This site asks a binder to cover exposed aromatic and aliphatic side chains while also accommodating the charged groups scattered among them, which are costly to bury without a partner. It spans helices and loops of an ABC transporter domain-containing protein from Pseudomonadota, and the binder is a nanobody. All structures and binding outcomes here are predicted, not measured.

Target: MRLIARDLAFGYPERPVGRNLNLTVETGEVLCLLGPNGCGKSTLFKTLLGLLSPQGGDVSLGGDALSGLPRAEIARRVAYVPQAQDTAFPYTASDLVLMGRTAHRGVFAAPTRDDRKIAQESLAELGIAELASREVTTLSGGQRQLVLVARAMAQAAPLIVMDEPTASLDFGNQVAVLAEIRKLAARGTGVILSTHDPDQAFAVASRVALMQDGVIVAQGSPPEVLTAARLKAVYGVDVTVERLSGGQTVCVPVYPS

Starting nanobody: EVQLVESGGGVVQPGGSLRLSCAASGFTIGYAMMYWYRQAAGIERELIASIFISGRTKYVDSVKGRFTISRDNSENTMYLQMNSLRAEDTGLYYCAATTLDSDFLLLAYWGQGTLVTVSS

Computed backbone of the complex, before any changes:
């Protein structure tokens, strides 16, 4: 399964956001979309998911144009992980994961035994099976984010779009979510995720697209894209990019003295 | 186009029964968390009954044993059977749902409410 955006222009009916965008995401790879908040990442993702119509160019999914696919078919090919959000409503982690099965059911359907099994397996795969009966209001932000990843897994789509999946999480929970993203890709799922943190791209990405003001200014492997000069140009900060003895690359800010 | 429309409210004597209905459109109730809330005059809206996707139900203590939440997925409709009604059950009853919208966001939706009056 391959997602392709060609000469894509995107935005809202009276508000253009981005233009001339070219991306490809294949099963088994992790593409990190990196850029500052407000540069158009979420609007791009809505367009790739078929939730907004392109203002120019096209998006194809498995060789089919999005404009020619029913919403149910798009949902079988690509899943979405939004940021976790607070709620006043009581529901369990299992309930939330079961909602991922909606894409496979018609109107007036109810969860089947197979849907419940898939939901349980998705939670177990992420090491959170014990959270199944817990109300989501009692979970940490990291636990809630992993439940949302489980919901996307239960959808069983070959591609997953993740919008800032580690935002507002502490370090330990960020590592946990990133570790699960790596596992998903290793099992053949294609992942595109947004982040503003270059170190996360070094940790999980096979490819990076660096975005500024609605355009991709560079894309390729993380070392090719994430240079001190480009990070300065996009984020306005001085950094050094250092390779550690274990082969991990990190982005170290330079603080004024 | 998500809509929740309550019906079945009315005037009933103490000890009587009513059945409230919540007809849903724009989503499949089998994959939603569904709720009944009630609001008495001068009081904040109170959650009184829940039905989860799993089919599990939960009730506030003041209605346990008297009220039953249920749903009919073939009619895309949720119900509240209210028995042994008391004066303090008087209020505006709201249906609520939490489900995914077209943007894959978990959103909450509310009905307009149906009035239940328990008086002699």
């Amino acid at each position: 399964m391959r997602l392709i955006a060609r000469d894509l222009a995107f935005g809202y009916p009276e508000r253009p956001v981005g233009r001339n965008l070219n991306l490809t995401v294949e099963t088994g790879e992790v593409l990190c979309l990196l850029g500052p908040n407000g540069c158009g990442k979420s609007t791009l993702f809505k367009t790739l998911l078929g939730l907004l119509s392109p203002q120019g160019g096209d998006v194809s999914l498995g060789g089919d144009a999005l404009s020619g696919l029913p919403r149910a078919e798009i949902a079988r090919r690509v899943a979405y992980v939004p940021q976790a959000q607070d709620t006043a409503f009581p529901y369990t982690a299992s309930d939330l994961v079961l909602m991922g099965r909606t894409a496979h059911r018609g109107v007036f359907a109810a969860p089947t035994r197979d849907d419940r099994k898939i939901a349980q397996e998705s939670l177990a795969e992420l090491g959170i099976a014990e959270l199944a009966s817990r109300e989501v209001t009692t979970l940490s932000g990291g636990q809630r984010q992993l439940v949302l990843v489980a919901r996307a897994m239960a959808q069983a789509a070959p591609l997953i779009v993740m919008d800032e999946p580690t935002a507002s999480l502490d370090f330990g929970n960020q590592v946990a979510v990133l570790a699960e993203i790596r596992k998903l890709a290793a099992r053949g799922t294609g992942v595109i995720l947004s982040t503003h943190d270059p170190d996360q791209a070094f940790a999980v990405a096979s490819r990076v697209a660096l975005m500024q003001d609605g355009v991709i200014v560079a894309q390729g492997s993380p070392p090719e894209v994430l240079t001190a000069a480009r990070l300065k140009a996009v984020y306005g900060v001085d950094v050094t990019v250092e390779r550690l003895s274990g082969g991990q690359t990190v982005c170290v800010p330079v603080y004024p003295s | 186009e998500v809509q929740l429309v309550e019906s079945g409210g009315g005037v009933v004597q103490p000890g009587g029964s009513l059945r409230l209905s919540c007809a849903a459109s724009g989503f499949t109730i089998g994959y939603a968390m569904m709720y009944w809330y009630r609001q008495a005059a001068g009081i904040e809206r109170e959650l009184i009954a829940s039905i989860f996707i799993s089919g599990r139900t939960k009730y506030v203590d003041s209605v346990k044993g008297r009220f039953t939440i249920s749903r009919d997925n073939s009619e895309n409709t949720m119900y509240l059977q209210m028995n042994s009604l008391r004066a303090e059950d008087t209020g505006l009853y709201y249906c609520a749902a939490t489900t995914l919208d077209s943007d894959f966001l978990l959103l909450a939706y509310w009905g307009q409410g149906t009035l239940v009056t328990v008086s002699s």

Numbering is sequential along each chain, not an antibody scheme. The starting nanobody is the first running best.

## Variant 1: T99N

The binder's T99, in CDR3, only grazes target M99. With T99N, predicted affinity falls sharply relative to the running best. No reliable pose emerges. So slight a contact hardly explains the loss, and threonine may instead support the loop's shape.

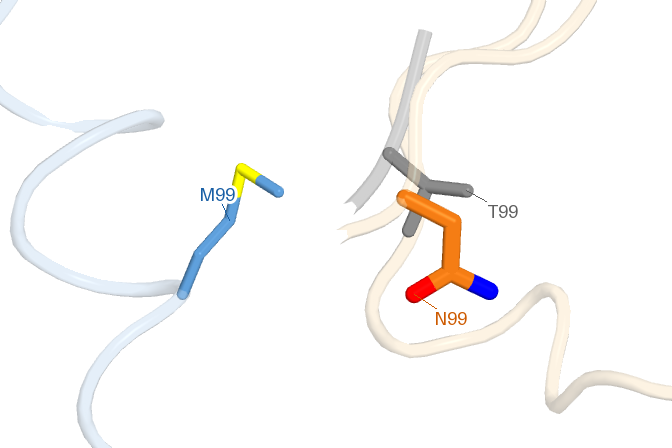
T99N beside target M99, with the old side chain gray, the new one orange and target residues blue. Dashes in these pictures mark polar contacts in a single prediction; the text follows the consensus of the predictions, so the two can differ.

## Variant 2: I53L

In CDR2, I53 rests against target D95, L98, M99 and P111, and its backbone hydrogen-bonds to D95. Computed binding for I53L is essentially unaltered. Leucine retains that bond and the L98 and M99 contacts, which may be enough to make it equivalent. I53 stays.

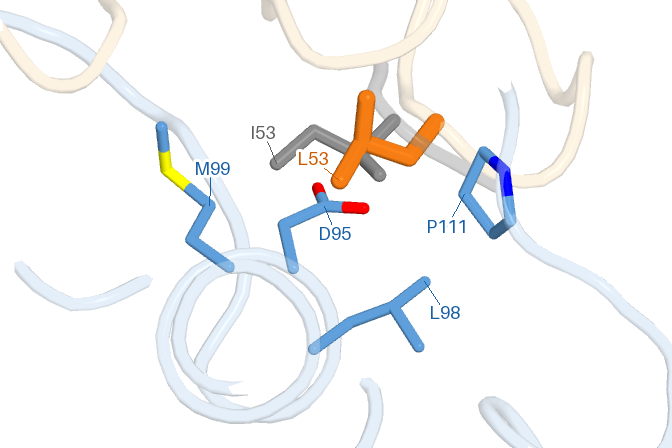
I53L with target D95, L98, M99 and P111.

## Variant 3: L106I

CDR3 residue L106 lies against target Y91 and M99, with a backbone hydrogen bond to Q85. Against the running best, L106I likely wins on binding, and it is carried forward. Isoleucine gives up the bond but adds target L96, while binder Y31, D103 and F104 gain contacts too. The benefit may come from this broader resettling.

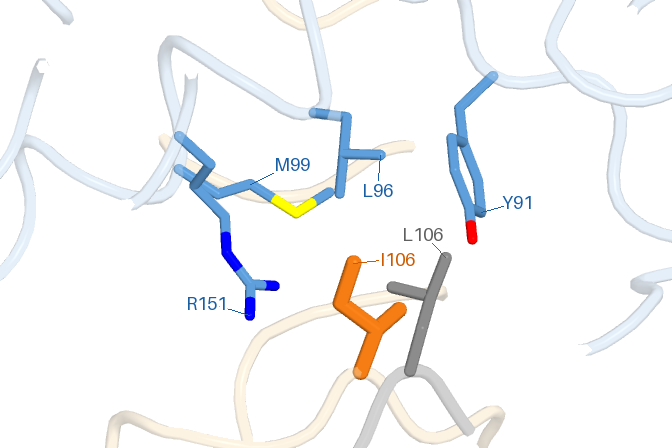
L106I with target Y91, L96, M99 and R151.

## Variant 4: F104L

CDR3's F104 sits among target L49, L51, I74, V78 and Y80, its backbone hydrogen-bonded to R151. Following F104L, modeled affinity decreases. Leucine keeps L49 and Y80 and reaches A75, but loses the rest. In this pose, the larger ring probably covers the hydrophobic patch better.

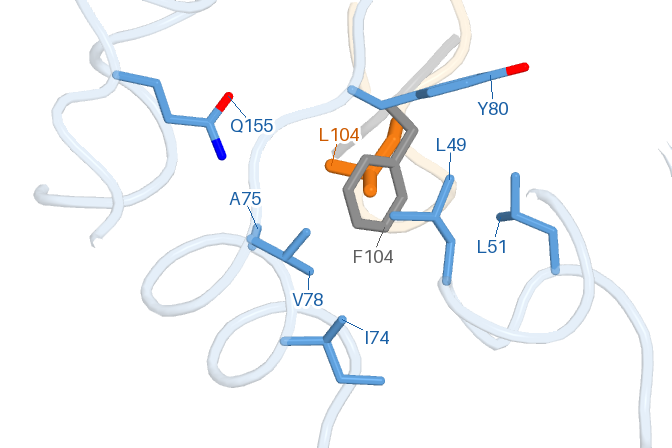
F104L with target L49, L51, I74, A75, V78 and Y80.

## Variant 5: K58N

K58 in CDR2 forms a salt bridge with target E135. When K58N is modeled, the complex is about as stable as before. Asparagine scarcely reaches E135, so the bridge seems to add little, as is common when water competes for the charges. K58 stays.

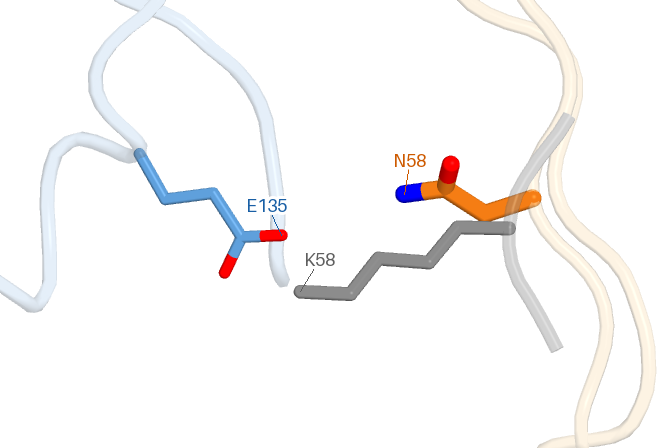
K58N opposite target E135.

## Variant 6: G30M and I53W

G30 in CDR1 brushes target A109, A110 and P111, while binder I53 contacts D95, L98, M99 and P111. Comparing G30M plus I53W with the running best, the predicted advantage goes heavily to the running best. The variant has no dependable pose. Crowding is plausible, but neither change can be blamed alone.

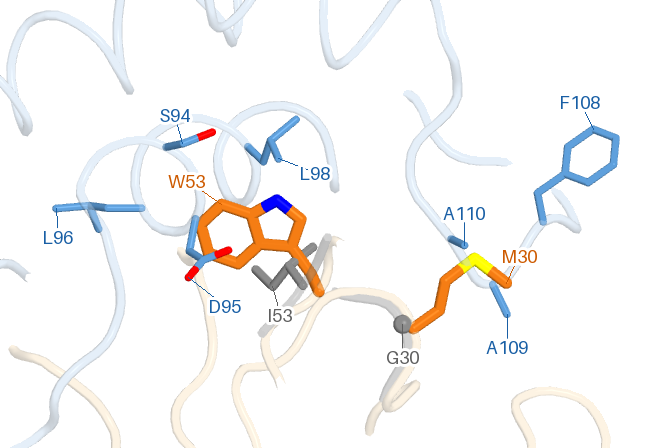
G30M and I53W laid onto the earlier pose, near target D95, L98, F108, A109 and A110.

## Variant 7: I53V

This change shortens binder I53, which spans target D95, L98, M99 and P111. For I53V, expected affinity falls. Valine holds L98 and P111 but loses M99 and D95, including the backbone bond. Since leucine is tolerated, reach appears to matter more than branching.

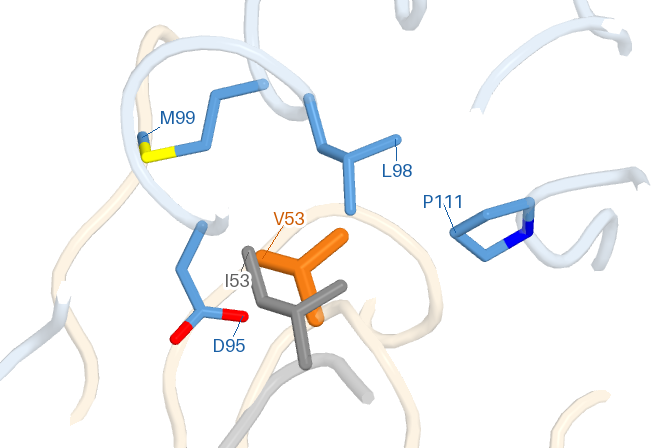
I53V with target D95, L98, M99 and P111.

## Variant 8: Y35F

CDR1's Y35 lies against target F89 and P90, and Y35F removes only its hydroxyl. Computed binding is much weaker, with no trustworthy pose. Y35 hydrogen-bonds to the P90 backbone in the starting model, but not in the running best, so a polar role for the hydroxyl is a tentative explanation.

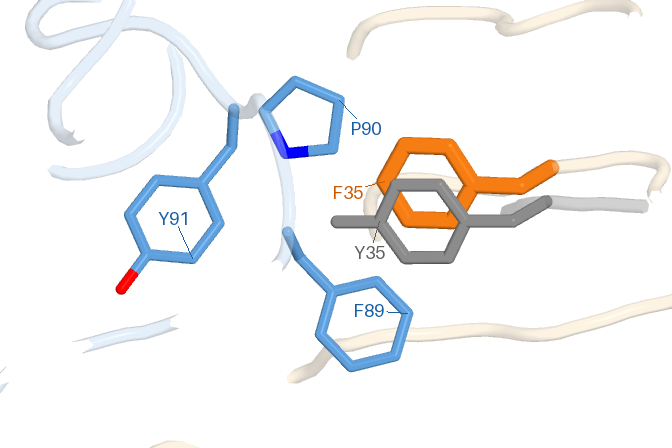
Y35F with target F89, P90 and Y91.

## Variant 9: L100I

L100 in CDR3 leans on target M99. Against the running best, L100I likely loses on binding. Isoleucine keeps M99 and adds R151, but binder D103 and L105 lose target A75 and Y80, respectively. Branching nearer the backbone may displace the rest of the loop.

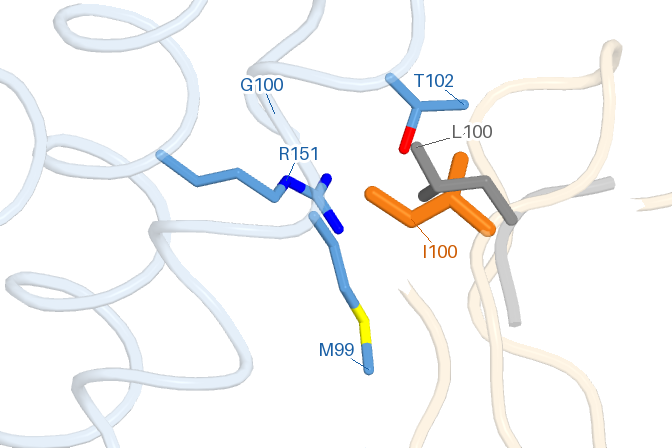
L100I with target M99, G100, T102 and R151.

## Variant 10: G30F

Here a ring replaces binder G30, which skims target A109, A110 and P111. Following G30F, predicted affinity decreases. Phenylalanine meets target F108, A109 and A110, but binder Y31 loses its A109 contact and A110 hydrogen bond, and binder I53 leaves P111. The added bulk seems to cost its neighbors more than it contributes.

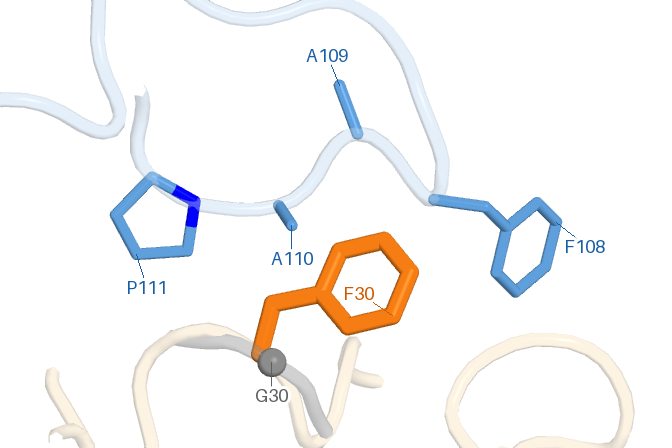
G30F with target F108, A109, A110 and P111.

## Variant 11: G30A and L100H

Binder G30 borders target A109 to P111, and binder L100 touches target M99. When G30A and L100H are modeled together, the complex is destabilized. Alanine makes little contact and histidine keeps M99, while hydrogen bonds vanish from binder Y31 to target A110 and D115, and from binder I53 to target D95. Those losses may explain the result, and either change could cause them.

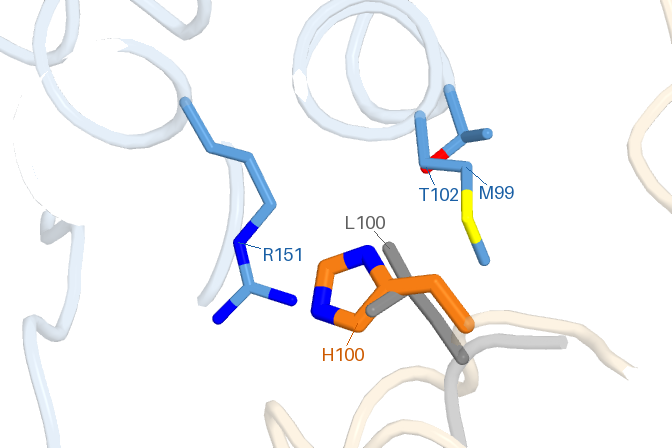
L100H with target M99, T102 and R151.

## Variant 12: Y31L and F104L

CDR1's Y31 lies along target R105 and A109 to P111, hydrogen-bonding to R105, D115 and the A110 backbone. Binder F104 occupies the patch around target L51 and Y80. For Y31L plus F104L versus the running best, the predicted advantage goes to the variant, and both changes are carried forward.

The pose shifts, placing L31 on target T102 and L104 on target L51 and Y80. Binder I53 releases target D95, which now forms a salt bridge with binder R56. Because F104L alone is unfavorable, Y31L probably drives the gain, perhaps by allowing this new seating, though it is never tried alone.

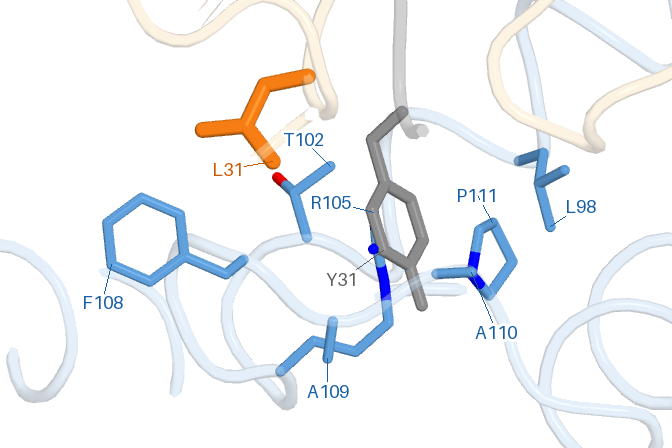
Y31L with target L98, T102, R105 and F108 to P111.

## Variant 13: S50N

S50 in CDR2 makes only glancing contact with target P90. For S50N, predicted affinity falls steeply, and the model cannot place the binder reliably. There may be no room for a larger side chain beside the proline, though no contacts confirm this.

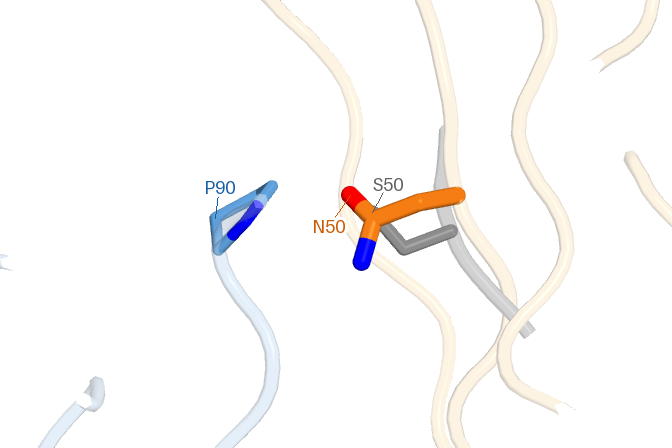
S50N beside target P90.

## Variant 14: I106T

Binder I106 contacts target Y91, L96 and M99. Computed binding for I106T is tighter, and the change is carried forward. Threonine itself only skims target Q85 and D86, but binder I53, L100 and D101 gain target T102, R151 and L51, respectively. As with L106I, the effect probably runs through the seating of the loops more than the hydrophobicity of this one residue.

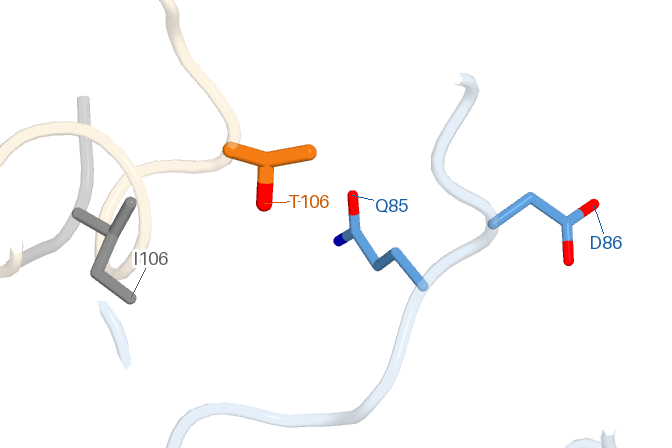
I106T near target Q85 and D86, with the old binder laid onto the new pose.

## Variant 15: L31I and D103S

Binder L31 now touches target T102, R105 and A109. In CDR3, D103 hydrogen-bonds to target Y91, contacts M99 and forms a salt bridge with R151. Against the running best, L31I plus D103S likely loses on binding by a wide margin. The pose moves, leaving I31 with only T102 and S103 against target L51. Losing the carboxylate's partners is a plausible cause, but the two changes are not separated.

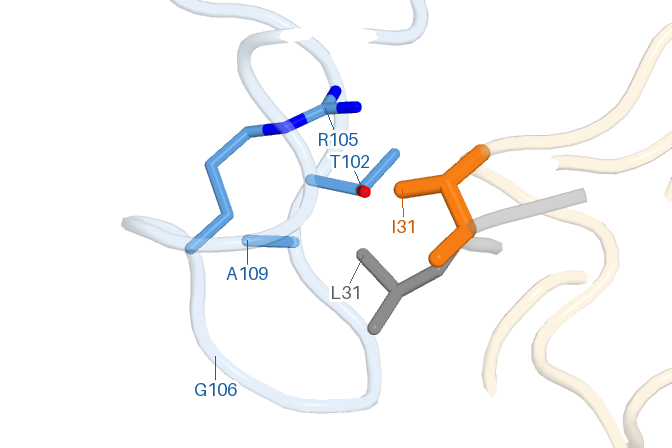
L31I with target T102, R105, G106 and A109.

## Variant 16: T99K

Binder T99 still sits at the fringe of target M99. Following T99K, expected affinity decreases greatly, and no credible pose remains. Asparagine and lysine both lack threonine's compact, beta-branched shape, which again suggests a structural role in CDR3.

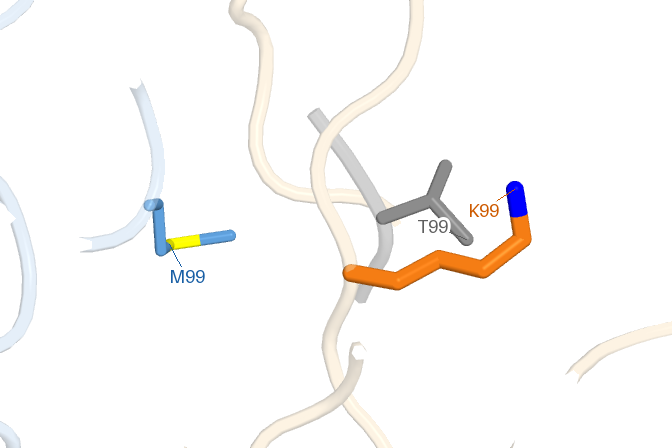
T99K beside target M99.

## What the predictions favor

The overall best is variant 14, which carries Y31L, F104L and L106T relative to the start and is predicted to bind far better, with a confidently modeled interface.

Final nanobody: EVQLVESGGGVVQPGGSLRLSCAASGFTIGLAMMYWYRQAAGIERELIASIFISGRTKYVDSVKGRFTISRDNSENTMYLQMNSLRAEDTGLYYCAATTLDSDLLTLAYWGQGTLVTVSS

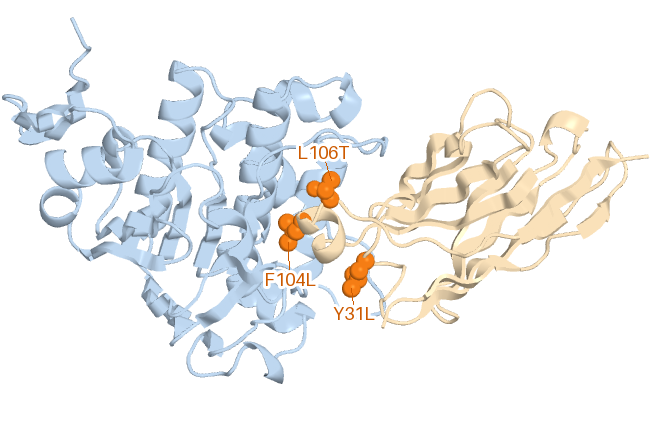
The final complex, with the target pale blue, the binder pale orange and side chains that differ from the start as orange spheres.

The predictions favor a hydrophobic center, with binder Y35, F52 and M33 covering target F89, P90 and Y91. Around target M99 and T102 they favor aliphatic binder residues: leucine at 31 and 100, and isoleucine at 53, where leucine ties in the starting design. Binder L104 and L105 cover target L51, although leucine at 104 is favored only alongside Y31L.

Complementary charges surround this center. Binder R56, D101 and D103 pair with target D95, R71 and R151, respectively, while the bridge from binder K58 to target E135 looks dispensable.

Several light contacts call for compact side chains on the binder: glycine at 30, serine at 50, and threonine at 99 and 106. The predictions argue against enlarging these, shortening I53 or removing the Y35 hydroxyl, and against extra contacts at one position that cost its neighbors theirs.